# Fitting a two-helix minibinder to an iron-sulfur protein

A cysteine set in a loop of serines and other cysteines is the most distinctive residue of this site. It belongs to the target, a 2Fe-2S iron-sulfur cluster binding domain-containing protein from Paraburkholderia elongata.

Target sequence: MSNINPIENQPHAESVLADVQTVASLVLTTREGLTHRLEARPGLSVMEIIRDAGIDELLALCGGSCSCATCHVYIDPEFEGRLGRMSDDENDLLDAASNRKANSRLSCQLLFRDELEGLKVTIAQD

Starting binder, 64 residues: DYYYIFKILAKIFKILAKLARKYKGKNEKLYRILKKILKIIEKLMKKVEKKIIRRRRRRRRRRQ

The predicted pose of the binder on its target:
């Protein structure tokens, strides 16, 4: 017989989870395989979120102008239907890159939205 | 300056990427040549990027 169920009476934990719900995040995997959970605000690009977190592996020196492939990332396929459409410029740059995969995107072209909460992103290999 | 070199390489890369797409399926020999050039430029851009990262890390250490 169950005696005490402290989990049932933890509204404080639910309040903390509600606060997390108002602060979105994405999950980044570096080239070494390390994962980081990064604070993500709607309106920032995925590239800006990674750069602002101090992740030096992705400098994005082109400034998000879609003029280079150095912001190249792989997006977990579970998010495929929630991503914005790829422009012709993005497609051309990815086709020119030596390591393009089916789930390749340029992170500077992905604007973060609440629908992308928990977005799983991997920095593309050298 | 390495940053300026990177910006120039990025512009060339985009121009050649668009050109390669134009000839994909139309002139396969030219397309393959363009892809080889693009791979070389990509490697150069990554090398320049690494030098910029190393230079920024040295400057941060000196200011501490």
């Amino acid at each position: 017989m169950s005696n005490i169920n402290p989990i049932e009476n933890q509204p404080h934990a639910e309040s903390v989870l509600a606060d997390v719900q108002t602060v979105a995040s994405l999950v980044l995997t570096t080239r070494e395989g390390l994962t980081h959970r990064l604070e993500a605000r709607p309106g920032l690009s995925v590239m800006e979120i990674i750069r602002d977190a101090g992740i030096d592996e992705l400098l994005a020196l082109c400034g998000g102008s879609c003029s280079c492939a150095t912001c190249h990332v792989y997006i977990d396929p579970e998010f495929e239907g929630r991503l914005g459409r790829m422009s012709d410029d993005e497609n051309d740059l990815l086709d020119a890159a030596s390591n393009r995969k089916a789930n390749s995107r340029l992170s500077c072209q992905l604007l973060f939205r609440d629908e992308l909460e928990g977005l799983k992103v991997t920095i593309a290999q050298d | 300056d390495y940053y300026y070199i990177f910006k120039i390489l990025a512009k060339i890369f985009k121009i050649l990427a668009k050109l390669a797409r134009k000839y994909k399926g139309k002139n396969e020999k030219l397309y393959r040549i363009l892809k080889k050039i693009l791979k070389i430029i990509e490697k150069l851009m990554k090398k320049v990027e690494k030098k910029i990262i190393r230079r920024r890390r040295r400057r941060r250490r000196r200011r501490q």

The binder lays two helices across that loop, which holds target Cys66 and Cys68, and reaches an acidic target helix running from Asp89 to Ala96. Each round mutates the template, meaning the best design so far, and is compared with it. Every structure and every gain or loss in binding is a computer prediction, unchecked by experiment.

## Helix 2 and the start of helix 1

What do Y3M and M45H do together? The pair comes out behind in the prediction and is dropped. Binder Tyr3 only grazes target Leu61, while Met45 rests against target Cys68. The mutant cannot be placed reliably. A rigid, polar histidine may be a poor substitute for flexible methionine beside the cysteine, but either mutation could be responsible.

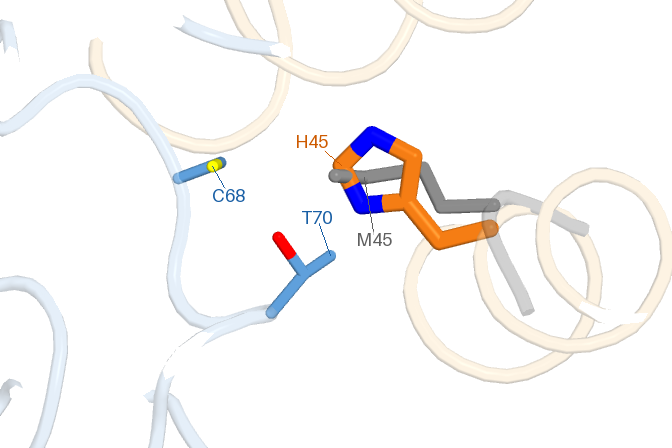
M45H near target Cys68 and Thr70, with the old side chain in gray, the new one in orange and target residues in blue. The close-ups each come from a single predicted structure, whose polar contacts are dashed; the text follows the consensus of the predictions, so the two can differ.

How do L38I and I53T fare? They come out level, so the template stays. Isoleucine at binder position 38 meets target Ala96 just as leucine does. At 53, the smaller threonine gives up most of the contact with target Leu59, which suggests that a large hydrophobic group is dispensable there.

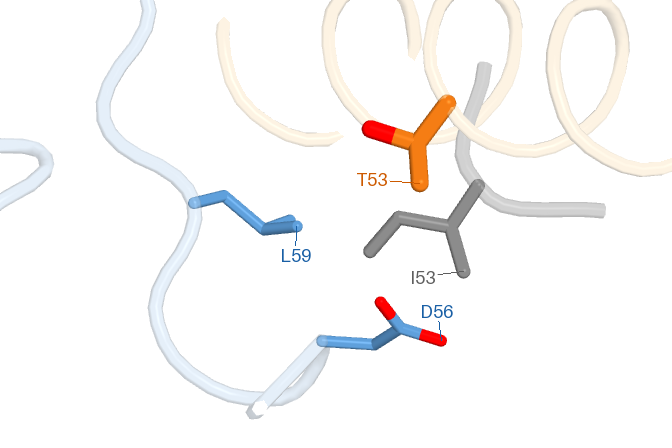
I53T beside target Asp56 and Leu59.

What if Y3M is paired with K50R? The prediction is essentially unchanged, and neither is kept. Binder Met3 settles against target Leu61 and binder Ile52 picks up target Leu59, while Arg50, like the lysine, only brushes target Asp126. Since Y3M is tolerated here, suspicion for the first round shifts toward M45H.

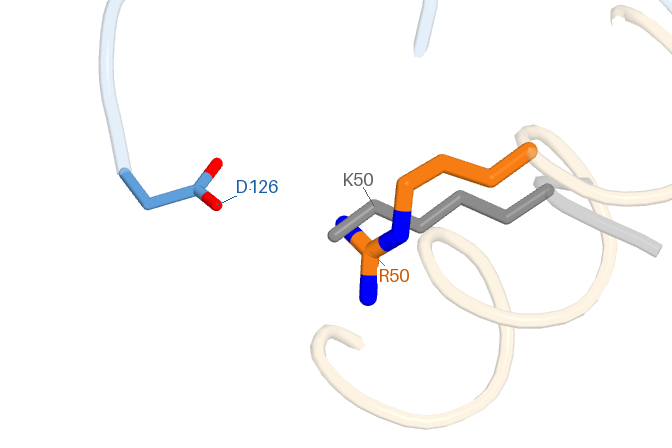
K50R beside target Asp126.

Where do K39Q and K46Y leave the design? It comes out far ahead in the prediction and becomes the template. Neither lysine nor glutamine at binder position 39 holds a lasting contact. At 46, lysine hardly reaches target Asp126, whereas tyrosine lies against both Asp126 and Thr70. Binder Ala10, Glu42 and Met45 also gain packing, against target Cys68, Ala97 and Thr70 respectively. The broad ring plausibly fills a gap, although the gain belongs to the pair.

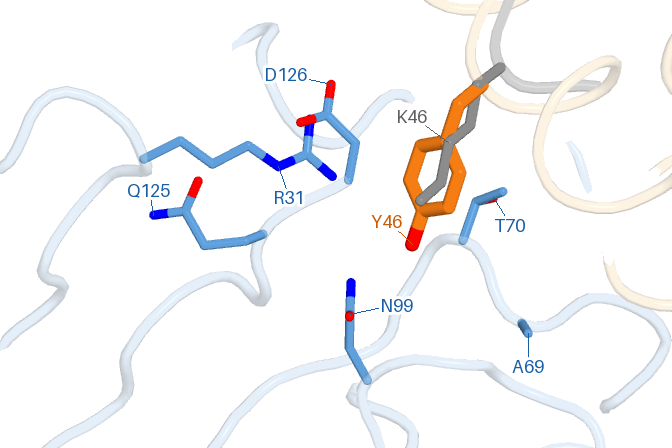
K46Y among target Arg31, Ala69, Thr70, Asn99, Gln125 and Asp126.

## The middle of the two helices

What follows from K14I in helix 1? The mutant falls far behind and is discarded. Binder Lys14 hydrogen-bonds to the backbone of target Cys66, lies along Ser67, Asp89 and Leu93, and forms a salt bridge with Asp89. Isoleucine offers hydrocarbon but no charge or hydrogen-bond donor, which probably explains why no dependable complex emerges.

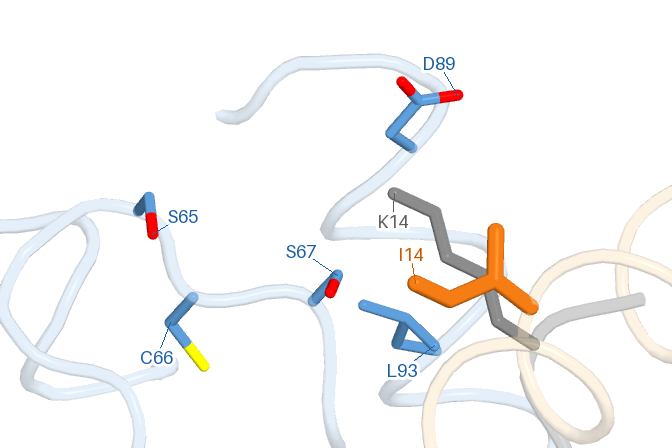
K14I with target Ser65, Cys66, Ser67, Asp89 and Leu93.

How does E42W in helix 2 compare? It comes out far behind in the prediction, leaving the template as it is. Binder Glu42 fits against target Ala97 and Ser98, and hydrogen-bonds to both the backbone and the side chain of Ser98. Tryptophan is much bulkier and cannot accept those bonds as a carboxylate does. The mutant's placement is uncertain.

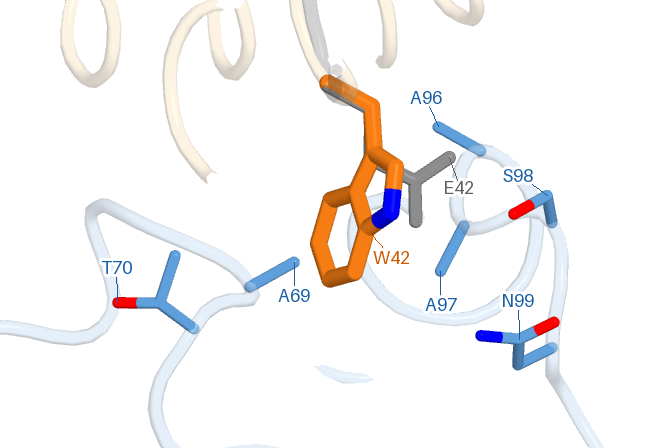
E42W, laid onto the earlier design's pose, near target Ala69, Thr70 and Ala96 through Asn99.

And F13L, in helix 1? This brings a large predicted loss and is rejected. Binder Phe13 occupies a hydrophobic patch made by target Ala69, Leu93 and Ala96. With leucine there is no trustworthy binding mode. Being hydrophobic is apparently not enough, and the smaller, branched side chain may leave the patch underfilled.

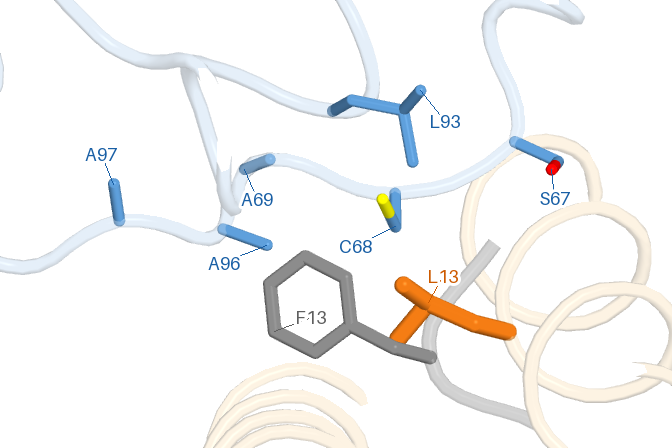
F13L with target Ser67, Cys68, Ala69, Leu93, Ala96 and Ala97.

## The far end of helix 2

What is the effect of I52A? It finishes even with the template and is not adopted. Binder Ile52 leans on target Leu59, while alanine merely skims Leu61. Binder Glu49 gains contact with target Leu61, and Met45 loses target Cys68. These shifts may cancel, or position 52 may simply contribute little.

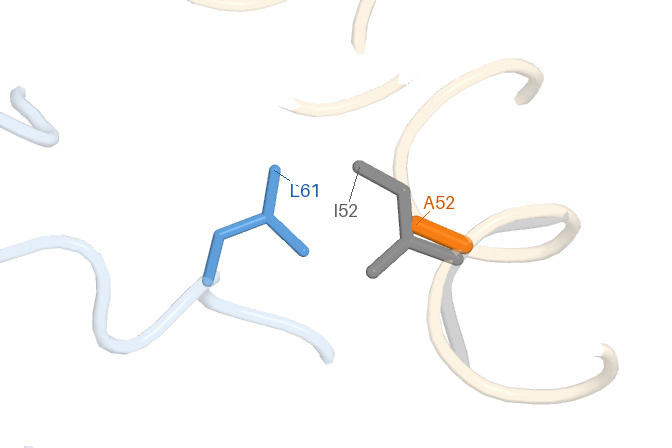
I52A near target Leu61, with the old binder laid onto the new pose.

What happens with K50S and R60L? The pair comes out behind and is set aside. In the template, binder Lys50 forms a salt bridge with target Asp126, and Arg60 with target Asp56. Neither replacement keeps a regular partner, and binder Lys18 also loses its bridge to target Asp92. Binder Lys7 gains a hydrogen bond to the target's Leu61 backbone and Tyr46 reaches target Arg31, but these seem not to repay the lost charge pairs. The cost cannot be divided between the mutations.

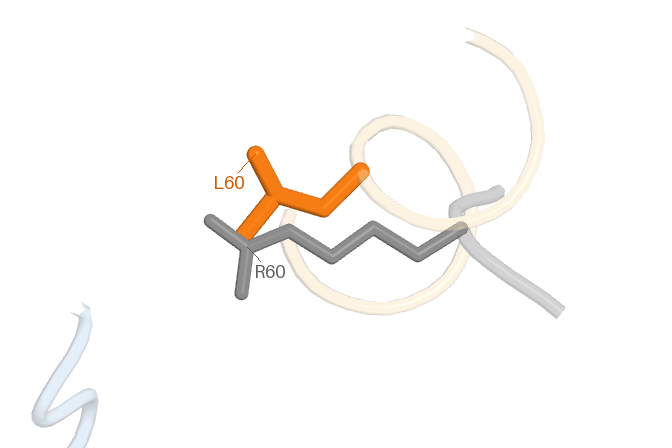
R60L, with the old binder laid onto the new pose and no target residue close enough to draw.

## Facing the cysteine loop and the stretch from Asp89 to Ser98

How does F13W turn out? Far behind in the prediction, so Phe13 stays. Tryptophan keeps an aromatic face for target Ala69, Leu93 and Ala96, yet the complex no longer takes a convincing shape. With both a smaller and a larger residue losing, the patch appears closely matched to a phenyl ring.

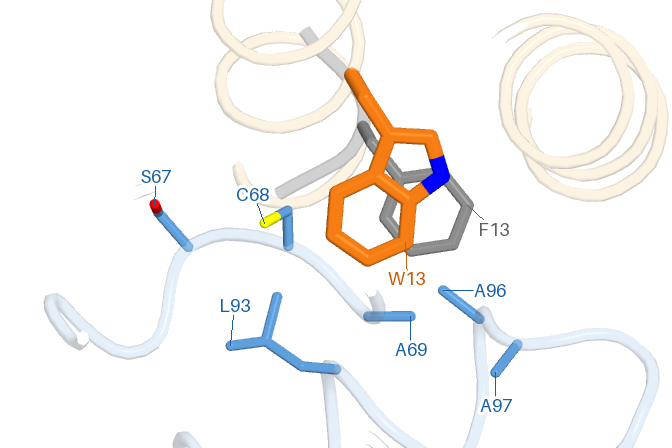
F13W with target Ser67, Cys68, Ala69, Leu93, Ala96 and Ala97.

What does K14E do? It leaves the design far behind, and the template keeps its lysine. Glutamate would bring a negative charge toward target Asp89 and cannot donate a hydrogen bond to the Cys66 backbone. No reliable arrangement is found. Since neutral isoleucine also loses heavily, the likely common cause is the missing amino group, with repulsion a possible extra cost.

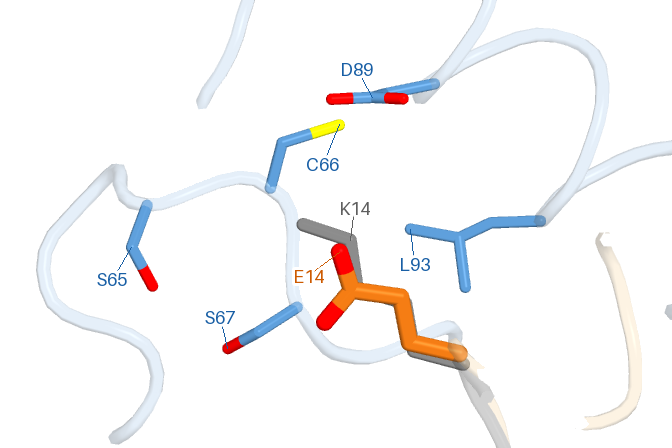
K14E with target Ser65, Cys66, Ser67, Asp89 and Leu93.

What about E42Q? This mutation also comes out far behind and is dropped. Glutamine has nearly the shape of glutamate, yet the binder cannot be positioned with confidence. Bulk alone therefore cannot account for both losses at position 42. The charged carboxylate, a strong acceptor for the backbone and hydroxyl of target Ser98, seems to be what matters.

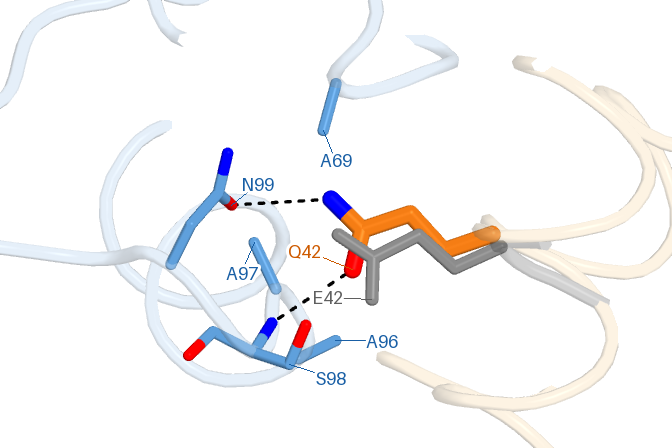
E42Q near target Ala69 and Ala96 through Asn99.

## Along both helices and the loop between them

Where does I53A land? It comes out ahead in the prediction and becomes the template. Binder Ile53 presses against target Asp56, Glu57 and Leu59, whereas alanine touches only Leu59. Binder Glu49 and Ile52 gain target Leu61, while Met45 loses target Cys68 and Thr70 and binder Arg56 loses target Leu59. Removing hydrophobic bulk from beside the acidic residues may let the helix sit more comfortably, though the mixed contact changes do not settle it.

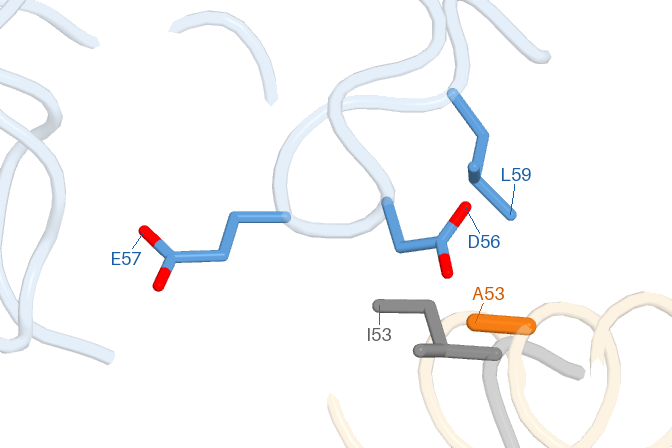
I53A beside target Asp56, Glu57 and Leu59.

How do A10L and K18R compare with this template? They trail it by a wide margin and are discarded. Binder Ala10 lightly touches target Ser67 and Cys68, and Lys18 forms salt bridges with target Asp89 and Asp92. The mutant has no well-defined docking position. Leucine could crowd the cysteine loop, or arginine could fit the aspartates poorly despite keeping the charge. The round cannot distinguish these.

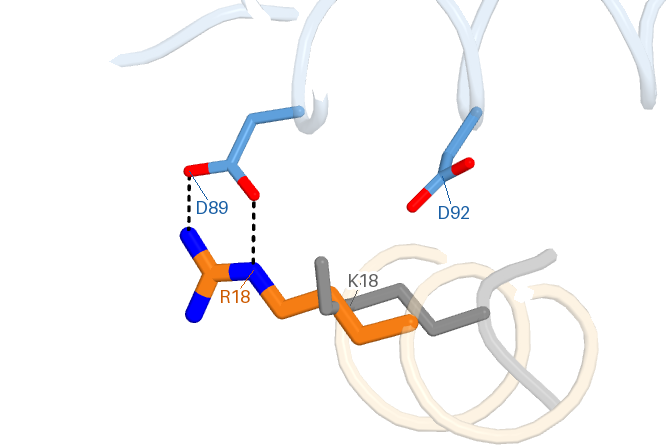
K18R beside target Asp89 and Asp92.

What comes of K24R with A53S? The prediction puts the pair far behind, and neither is retained. Binder Lys24, in the connecting loop, pairs with target Asp95, and Ala53 sits against target Leu59. Both mutations are mild, and polar threonine is tolerated at 53 in an earlier pair, yet the modelled complex becomes unreliable. The contacts offer no clear explanation.

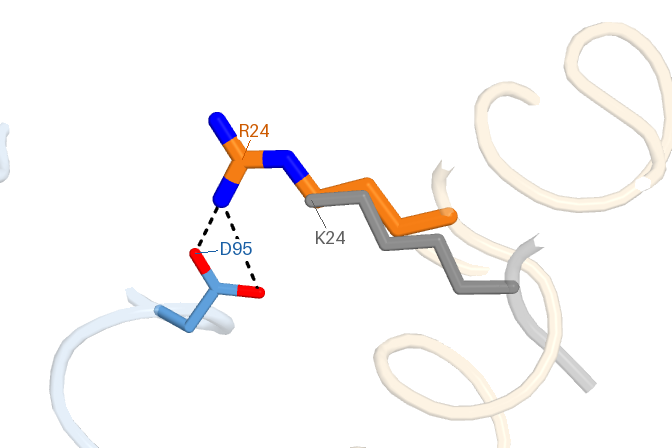
K24R beside target Asp95.

How does R57F fare? It comes out behind, so the arginine remains. Binder Arg57 lies against target Asp56 and forms a salt bridge with it, while phenylalanine finds no lasting partner. Binder Met45 regains target Cys68 and Thr70, and Lys14 loses some packing against target Cys66. The missing charge pair is the likeliest cost, since a nonpolar ring offers little to an aspartate.

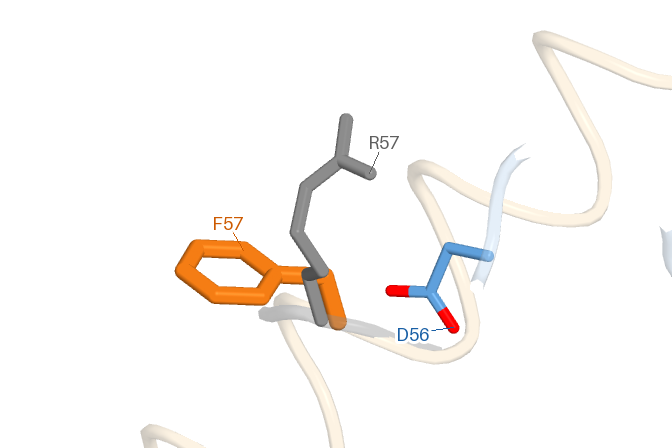
R57F beside target Asp56.

What does Y4R change? The prediction shows a tie, and the template stands. Neither tyrosine nor arginine at binder position 4 engages the target consistently. Even against an acidic target, added positive charge seems to bring little unless a partner lies within reach.

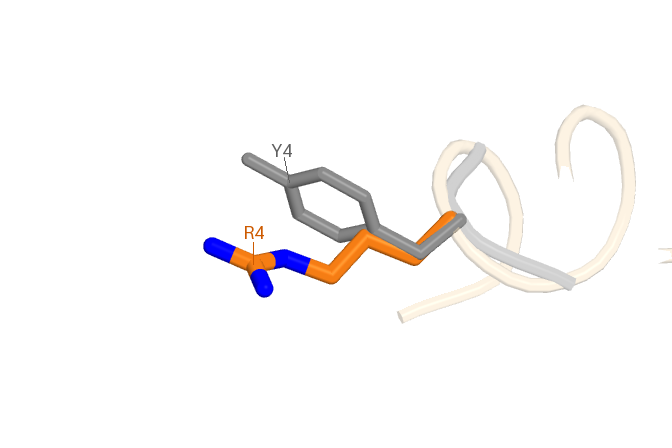
Y4R, with no target residue close enough to draw.

## Helix 2 opposite target Ala96 and Thr70

What is the result of L38A? The mutant comes out ahead in the prediction and takes over as the template. Binder Leu38 rests on target Ala96, which alanine scarcely touches. Neighbouring Gln39, however, now hydrogen-bonds to the Ala96 backbone and lies against target Ser98. Binder Phe6 gains target Cys62, while Lys14 loses packing against target Cys66. Leucine, like the similarly sized isoleucine, may hold the helix slightly away, so that trimming it lets Gln39 reach the target.

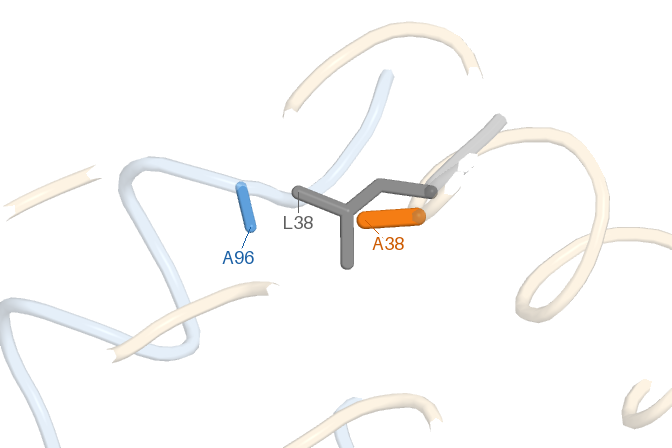
L38A beside target Ala96.

And Y46S? It comes out behind, and the tyrosine is kept. Binder Tyr46 hydrogen-bonds to the backbone of target Ala69 and covers Thr70 and Asp126. Serine manages a hydrogen bond to Asp126, and binder Ala53 gains contact with target Leu59, but the ring's packing and backbone bond are gone. This suggests that tyrosine's reach and surface matter, and that a hydroxyl alone cannot replace them.

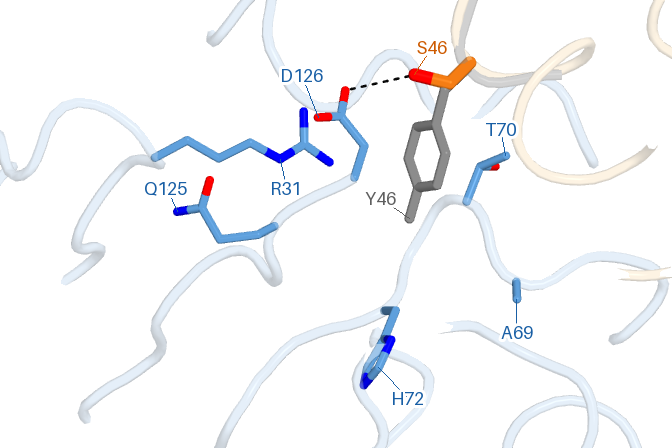
Y46S among target Arg31, Ala69, Thr70, His72, Gln125 and Asp126.

## What this target wants from a binder

The best design carries L38A, K39Q, K46Y and I53A. It comes out far ahead of the starting binder in the prediction, with a confidently modelled interface.

Final sequence: DYYYIFKILAKIFKILAKLARKYKGKNEKLYRILKKIAQIIEKLMYKVEKKIARRRRRRRRRRQ

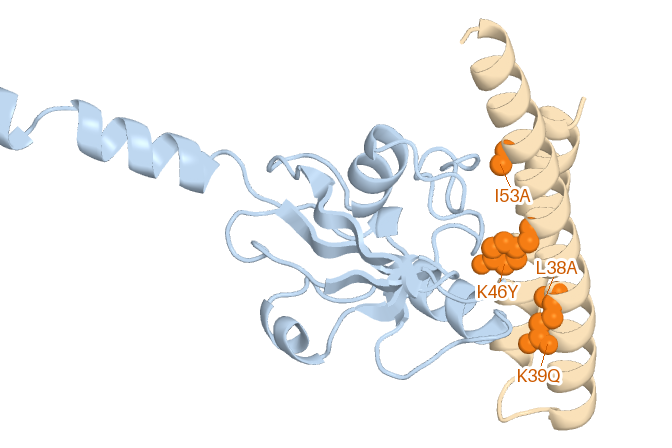
The whole final complex, with the target in pale blue, the binder in pale orange and side chains that differ from the start as orange spheres.

The predictions favor three binder residues above all: Phe13 on the hydrophobic patch of target Ala69, Leu93 and Ala96; Lys14 linking the target's Cys66 backbone to Asp89; and Glu42 accepting hydrogen bonds from target Ser98. Every replacement tried at these positions brings a large predicted loss.

Around them, the predictions favor Tyr46 over target Thr70 and Asp126, and Arg57 against target Asp56. Binder Lys18, Lys24, Lys50 and Arg60 also meet target aspartates, and Ala10 and Met45 face the cysteine loop. These seem worth keeping, though each is changed only as part of a pair. Alanine is preferred at binder positions 38 and 53, with Gln39 reaching the target's backbone, while positions 3, 4 and 52 appear tolerant.

The changes to avoid, by these predictions, are resizing the ring at 13, neutralizing or reversing the charge at 14, removing the carboxylate at 42, shrinking Tyr46 to serine, and trading salt bridges for hydrophobic side chains.